# Side-chain swaps in a minibinder against a Streptomyces substrate-binding protein

The target was a BMP family ABC transporter substrate-binding protein from an unclassified Streptomyces.

Target sequence: MVVHRRGEARPPPDPRARQYKEFDACLLTDEKGIAQGTLAASVWQGMQKASLETRARVSYVPVMGPQSVANVRPFFNSLIQRQCDVVVAVGAPQTQVTRADAGQHAKVRFVVVDGGSAEKAGKAEKAKEAGNVTVAQPGEELEATVADVIRHAVRTSGM

Starting binder sequence: ELYFNELFDDPEDQKEFKREQKKYEKKSKKQLKKFKEELEKEEDAEEAERKQYRFYAKKFRKYMRFLRKMYRKYQRKKRERQQ

A model of the two together, with the target as the first chain:
């Protein structure tokens, strides 16, 4: 616990004392971000759980503006440019861009969350998916699946 | 690669855009490395999250400005070829 002994300014709450690893897991969402009740909120909880366990840094980027493939693409590219080690995509155009581009980024691990076509996505995506893509299904296992992918990615990246 | 490659008709414009994109990414990579090193030292998780938000929001705005600049350059070249 760290407390500001000298300052009169309101200090932040007790810090979770930690030194983050050089590992970033990044979440790409629609304009709702991680708002309560969304699939992205569940994904975010799994990412935070993995962060607490592994010291991986986590962040999210909501796609602002039109929810089209064309508009999603610069947001996706920004995650590549920040050198995210894991990218989790939630939303139809987000997963579409991710599936299309994942093969160009073999060092990045991708998770695509299929919110509306789980059965079709599972079959078609396995036939075309690069080895660096995991398809996650909505449901009670989603948080655990996301956390597991990140834990595994951290273990294999460091050692 | 980038959606601008899909918008450019002229192969020479596509090559120039790719070169400019690489230059941008190289400069950005140095700033990113320094930021991540500083972020590893932050002991306060809430402050670390705020720092990430501010840094990446600024980086994203700069990236969109770069893309807009390239798009306007392309539009000017397209008009000049039509004249």
């Amino acid at each position: 616990m760290v407390v500001h002994r000298r300052g009169e300014a309101r200090p932040p709450p007790d810090p979770r004392a930690r030194q983050y690893k050089e590992f970033d897991a990044c979440l790409l969402t629609d304009e709702k971000g991680i708002a309560q009740g969304t699939l992205a909120a569940s994904v975010w909880q799994g990412m935070q759980k993995a962060s607490l366990e592994t010291r991986a840094r986590v962040s999210y980027v909501p796609v602002m503006g039109p929810q089209s493939v064309a508009n999603v693409r610069p947001f996706f590219n920004s995650l590549i440019q920040r050198q995210c080690d894991v990218v989790v995509a939630v939303g139809a155009p987000q997963t579409q861009v991710t599936r299309a581009d994942a093969g160009q980024h073999a060092k990045v691990r991708f998770v695509v969350v299929d919110g509306g076509s789980a059965e079709k996505a599972g079959k078609a995506e396995k036939a075309k998916e690069a080895g660096n893509v995991t398809v996650a299904q909505p449901g009670e296992e989603l948080e655990a699946t996301v956390a597991d992918v990140i834990r595994h990615a951290v273990r294999t990246s460091g050692m | 690669e980038l959606y601008f490659n899909e918008l450019f008709d002229d192969p020479e414009d596509q090559k120039e855009f790719k070169r400019e994109q690489k230059k941008y990414e190289k400069k950005s990579k140095k700033q990113l490395k320094k930021f991540k090193e500083e972020l590893e030292k932050e002991e306060d998780a809430e402050e670390a999250e705020r720092k990430q938000y501010r840094f990446y929001a600024k980086k994203f705005r700069k990236y969109m400005r770069f893309l807009r600049k390239m798009y306007r350059k392309y539009q000017r070249k397209k008009r000049e070829r039509q004249q």

All structures and effects on binding described here were computed, and none was measured.

## 1. F60H

F60H scored below the starting design, which remained the current lead. On the binder's second helix, F60 had rested against target F75 and S78, whereas the histidine variant could not be placed reliably on the target. A smaller, more polar ring may have offered less to this partly hydrophobic patch.

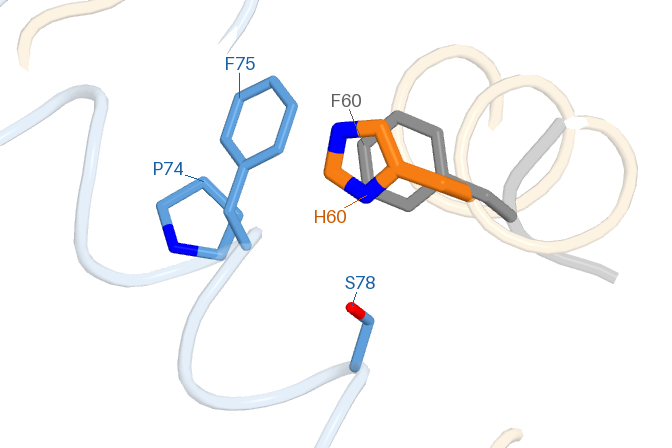
F60H beside target P74, F75 and S78, with the old side chain in gray, the new one in orange and target residues in blue. Dashes in these pictures mark polar contacts in a single prediction; a bond that most other predictions lack is treated as absent in the text.

## 2. Q14E

Q14E was predicted to be harmful and was dropped. Q14, on the binder's first helix, had made no consistent contact with the target, yet adding a negative charge there left the binding mode uncertain. The contacts did not explain this result.

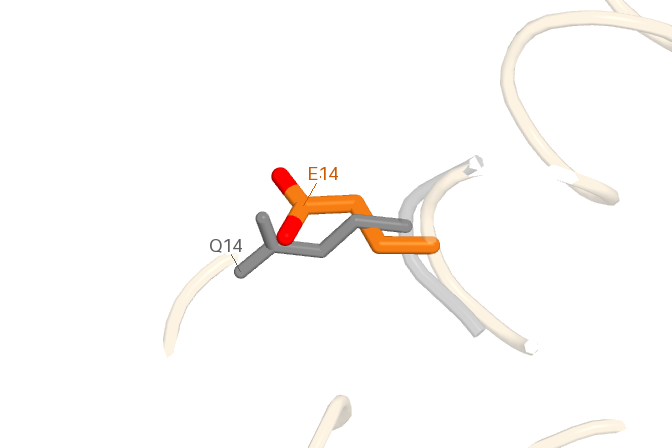
Q14E overlaid on the earlier design's pose, with no target residue near enough to be drawn.

## 3. K29H

The K29H candidate scored below the current lead. Binder K29, on the first helix, had only grazed target Q83, and no dependable complex was obtained with histidine. So faint a contact gave little basis for explaining the decline.

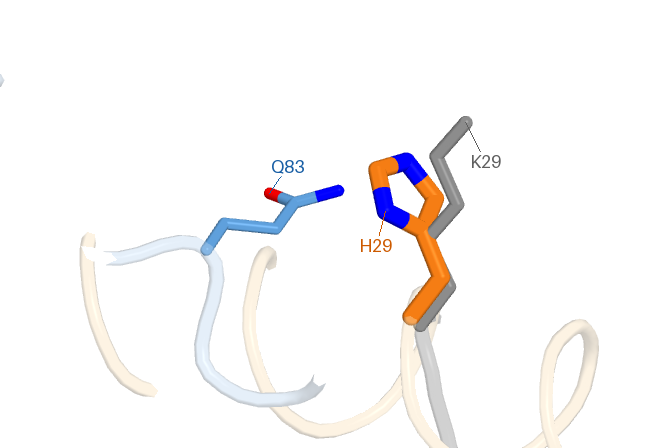
K29H near target Q83, overlaid on the earlier design's pose.

## 4. Y56I

The Y56I swap was predicted to be harmful and was not kept. Y56, on the binder's second helix, had lain against target R82, while the isoleucine variant had no well-defined placement. An aromatic ring offers arginine a broad, flat surface that a branched aliphatic side chain probably could not replace.

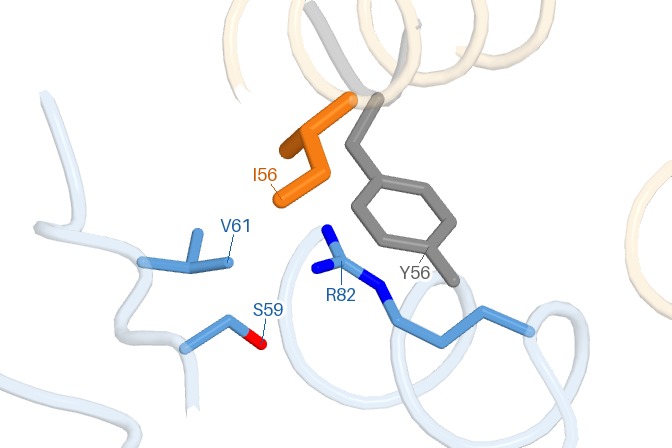
Y56I superimposed on the earlier design's pose, with target S59, V61 and R82.

## 5. E40S

E40S scored far above the starting design and became the current lead. On the binder's first helix, E40 had formed a salt bridge with target R57 but had also sat close to the like-charged target E22.

With serine, the binder shifted its pose. S40 hydrogen-bonded to target R57 and to the backbone of target Y20, and its own backbone paired with that of target Q19 and Y20. Binder K36 also gained hydrogen bonds involving backbone atoms with target R57 and Q83. Relief of charge repulsion, together with the new fit along this loop, plausibly outweighed the lost salt bridge.

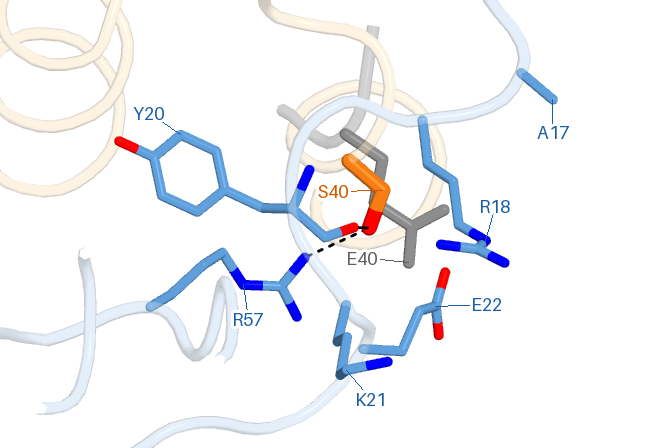
E40S among target A17, R18, Y20, K21, E22 and R57.

## 6. L32V

L32V was predicted to be helpful and was carried forward with E40S. On the binder's first helix, L32 had contacted target R82 and Q83, of which the shorter valine retained only R82. Nearby, binder S28 gained packing and a hydrogen bond with target Q81, and binder K29 reached target I80.

Hydrogen bonds involving backbone atoms were lost from binder K36, S40 and Q52 to target R57, Y20 and V58, respectively. The smaller side chain may have let the preceding turn settle against the target helix, at some cost elsewhere.

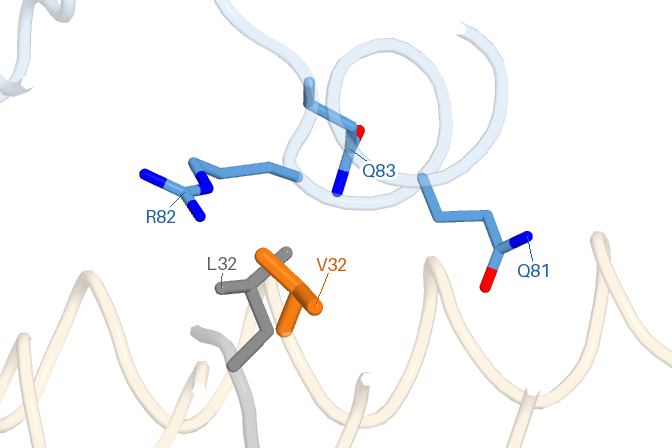
L32V next to target Q81, R82 and Q83.

## 7. S40A

S40A scored about level with the current lead, so serine stayed. Alanine kept the backbone hydrogen bond to target Q19 but lost the bond to target R57, and binder A45 and E49 lost contact with target Y20. The hydroxyl thus appeared dispensable, suggesting that E40S had helped mainly by removing glutamate.

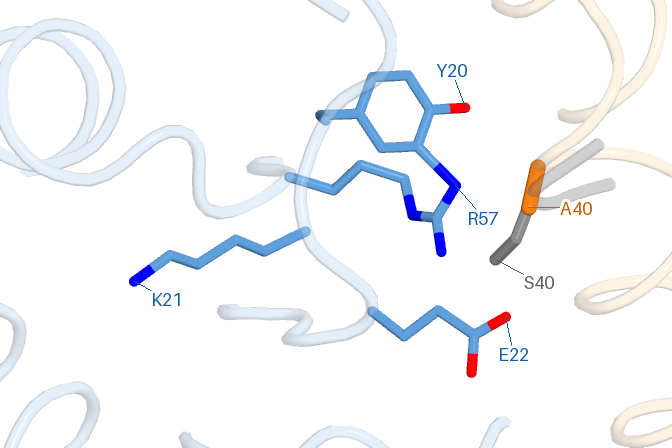
S40A with target Y20, K21, E22 and R57.

## 8. L39P

L39P scored far below the current lead. Binder L39 had leaned on target R57, and the proline variant yielded no trustworthy arrangement of the two chains. Proline lacks the amide hydrogen needed for helical hydrogen bonding, so it probably distorted the end of the first helix as well as removing leucine's packing surface.

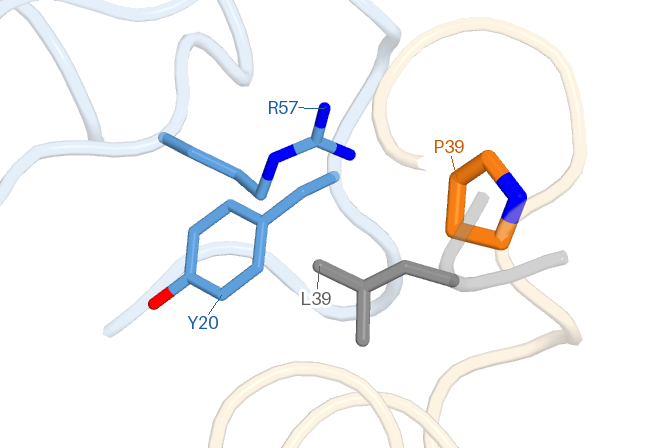
L39P overlaid on the earlier design's pose, near target Y20 and R57.

## 9. F60H

F60H, now on the L32V/E40S background, was predicted to be harmless but was not adopted. Histidine preserved the packing against target F75 and hydrogen-bonded to target S78, where phenylalanine had simply packed. Binder L67 gained contact with target P74, while binder S40 lost its bond to target Q19 and binder E49 its packing against target Y20.

The same swap had been unfavorable in the starting design. The improved interface elsewhere may have made this position more forgiving.

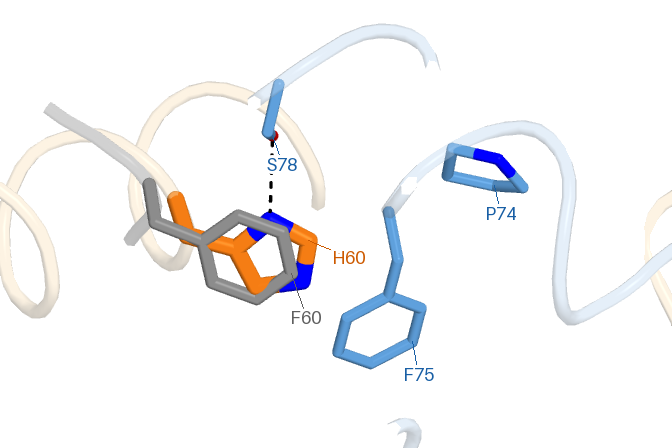
F60H facing target P74, F75 and S78.

## 10. Y3D/E37K

The Y3D/E37K candidate scored above the current lead and replaced it. In the binder's N-terminal loop, D3 lay against target A70 as Y3 had. On the first helix, K37 only brushed target E22, as had E37. Binder L67 gained packing against target P74.

A positive charge in place of a negative one near target E22 could have improved the electrostatics. However, the swaps were made together, and neither could be credited alone.

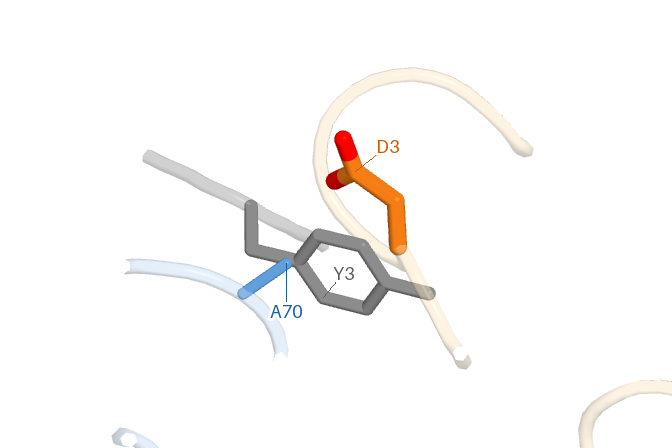
Y3D beside target A70, with the old binder overlaid on the new pose.

## 11. D3M

D3M made no appreciable difference to predicted binding, and D3 was retained. Methionine contacted target A70 just as aspartate had. With aromatic, acidic and aliphatic residues all making this contact, the binder's loop position seemed to demand no particular chemistry.

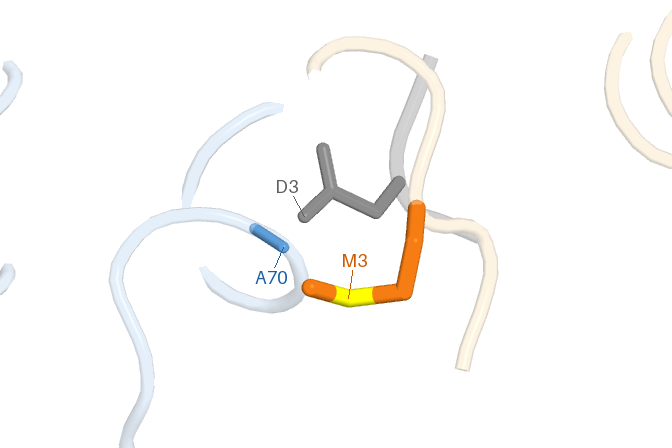
D3M next to target A70.

## 12. E43S

E43S scored on a par with the current lead and was set aside. In the loop between the binder's helices, glancing contacts with target R18 and Q19 gave way to equally faint ones with target R16 and A17. Binder F60 gained contact with target P74, while target Y20 lost its packing with binder A45 and its hydrogen bond with binder E49. Position 43 appeared peripheral.

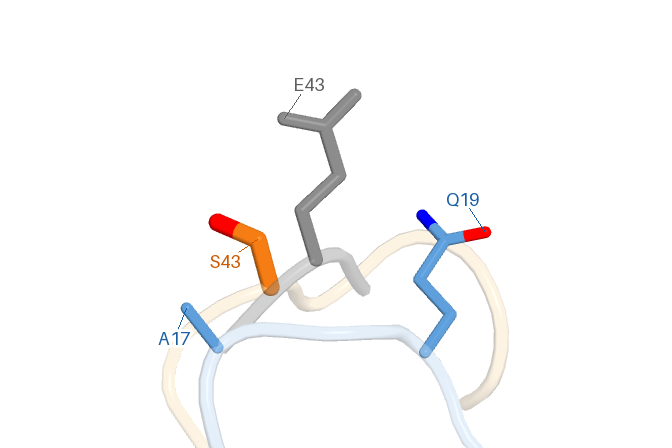
E43S near target A17 and Q19.

## 13. A45G/Y63R

A45G/Y63R was predicted to be very harmful and was rejected. Both swaps lay on the binder's second helix. A45 had packed against target Y20, whereas glycine only skimmed target R18 and Y20. Y63 had covered target P74, N77 and Q81 and hydrogen-bonded to N77, whereas arginine scarcely reached N77 and Q81.

Binder E25 and K29 also lost packing around target Q81, although binder V32 gained contact with target Q83. Loss of the aromatic surface and helix destabilization by glycine were both plausible causes, which this candidate could not separate.

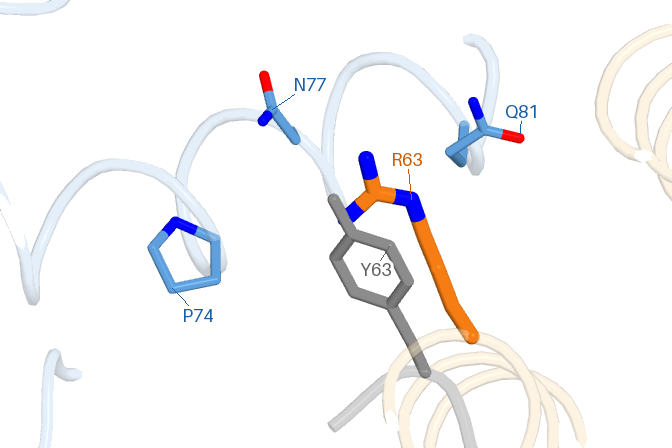
Y63R with target P74, N77 and Q81.

## 14. S40A

Repeated in the lead that carried Y3D/E37K, S40A was again predicted to be harmless, and serine was again kept. The backbone hydrogen bond to target Q19 persisted, and only the bond to target R57 disappeared. This supported the inference that the R57 bond contributed little.

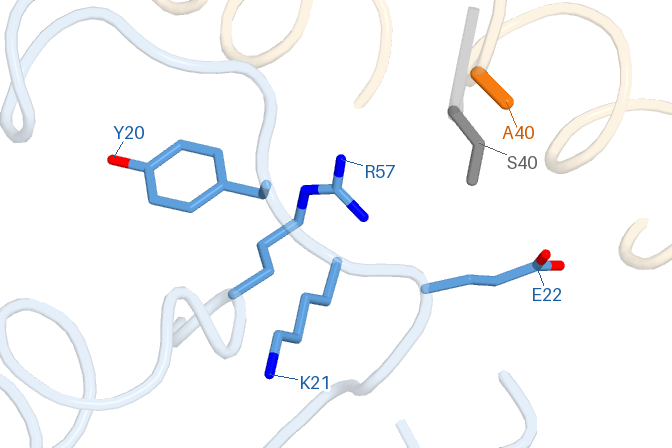
S40A alongside target Y20, K21, E22 and R57.

## 15. A45E

A45E scored roughly the same as the current lead and was not carried forward. Near the start of the binder's second helix, glutamate maintained alanine's packing against target Y20 and added a hydrogen bond to it. Binder E49 lost its own bond to that tyrosine, and binder S40 lost its backbone bond to target Q19, so the gain and losses may have cancelled.

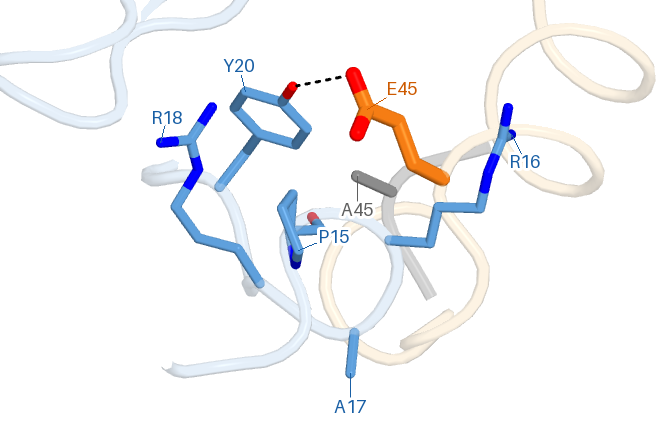
A45E beside target P15, R16, A17, R18 and Y20.

## 16. Y56S

The Y56S candidate scored far below the current lead. The swap removed the binder ring that had rested on target R82, and the complex could no longer be modelled with confidence. Neither hydrophobic isoleucine nor small, polar serine had substituted for tyrosine, which pointed to a need for a large aromatic side chain.

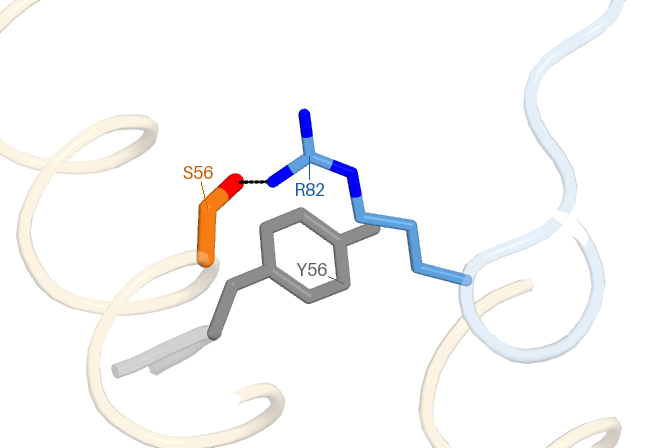
Y56S near target R82, superimposed on the earlier design's pose.

## 17. K29M

K29M was predicted to be harmless, leaving the current lead unchanged. Methionine kept lysine's packing against target Q81 and Q83 and the backbone hydrogen bond to Q83, but did not reach target I80. Binder K36 came close to the like-charged target R57.

A long, flexible side chain seemed to matter more here than a positive charge. That would also fit the decline with histidine, although it had been tested on a different background.

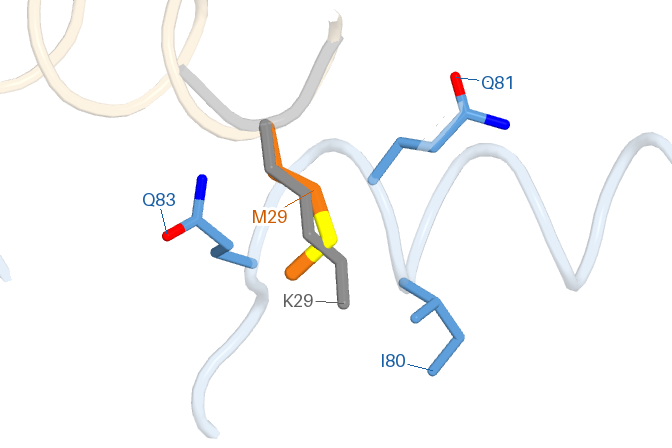
K29M against target I80, Q81 and Q83.

## 18. S40Q

S40Q scored about even with the current lead and was not taken up. Glutamine hydrogen-bonded to the backbone of target Y20 in place of serine's bonds to target Q19 and R57. Binder F60 gained contact with target P74, while binder A45 lost its packing and binder E49 its hydrogen bond with target Y20. Because glutamine resembles glutamate in size, its tolerance suggested that charge, more than bulk, had been the drawback of E40.

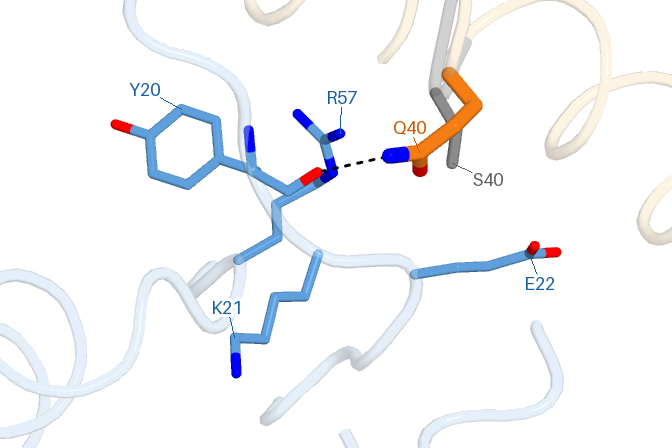
S40Q amid target Y20, K21, E22 and R57.

## Final design and target preferences

The best design overall was candidate 10, which carried Y3D/L32V/E37K/E40S. It scored far above the start, and its interface was predicted with confidence.

Final binder sequence: ELDFNELFDDPEDQKEFKREQKKYEKKSKKQVKKFKKELSKEEDAEEAERKQYRFYAKKFRKYMRFLRKMYRKYQRKKRERQQ

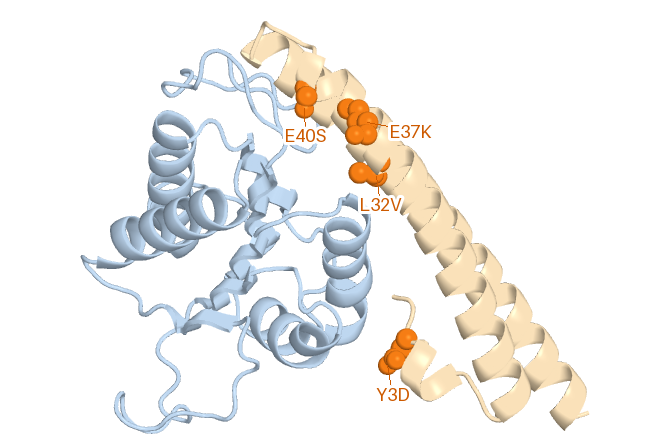
The whole final complex, with the target in pale blue, the binder in pale orange and side chains that differ from the start as orange spheres.

The predictions favored a binder that covered the target helix from P74 to R82 with aromatic side chains: Y56 on target R82, F60 on target F75 and S78, and Y63 on target P74, N77 and Q81. The evidence was clearest for Y56, since position 60 accepted histidine in an improved background and Y63 was changed only in a pair. Binder M64 and L67 added hydrophobic contact with target P74 but were not varied.

Along the binder's first helix, the predictions favored a long, flexible residue at 29, compact valine over leucine at 32, and an uncharged residue at 40, where serine, alanine and glutamine performed alike. Binder K36, also not varied, supplied a salt bridge to target D24. Binder positions 3, 43 and 45 tolerated the single swaps tried.

The features to avoid were a negative charge at binder position 40 beside target E22, proline at 39, loss of the ring at 56, and the A45G/Y63R combination. Q14E and K29H were also disfavored in the starting design, for reasons the contacts left unclear.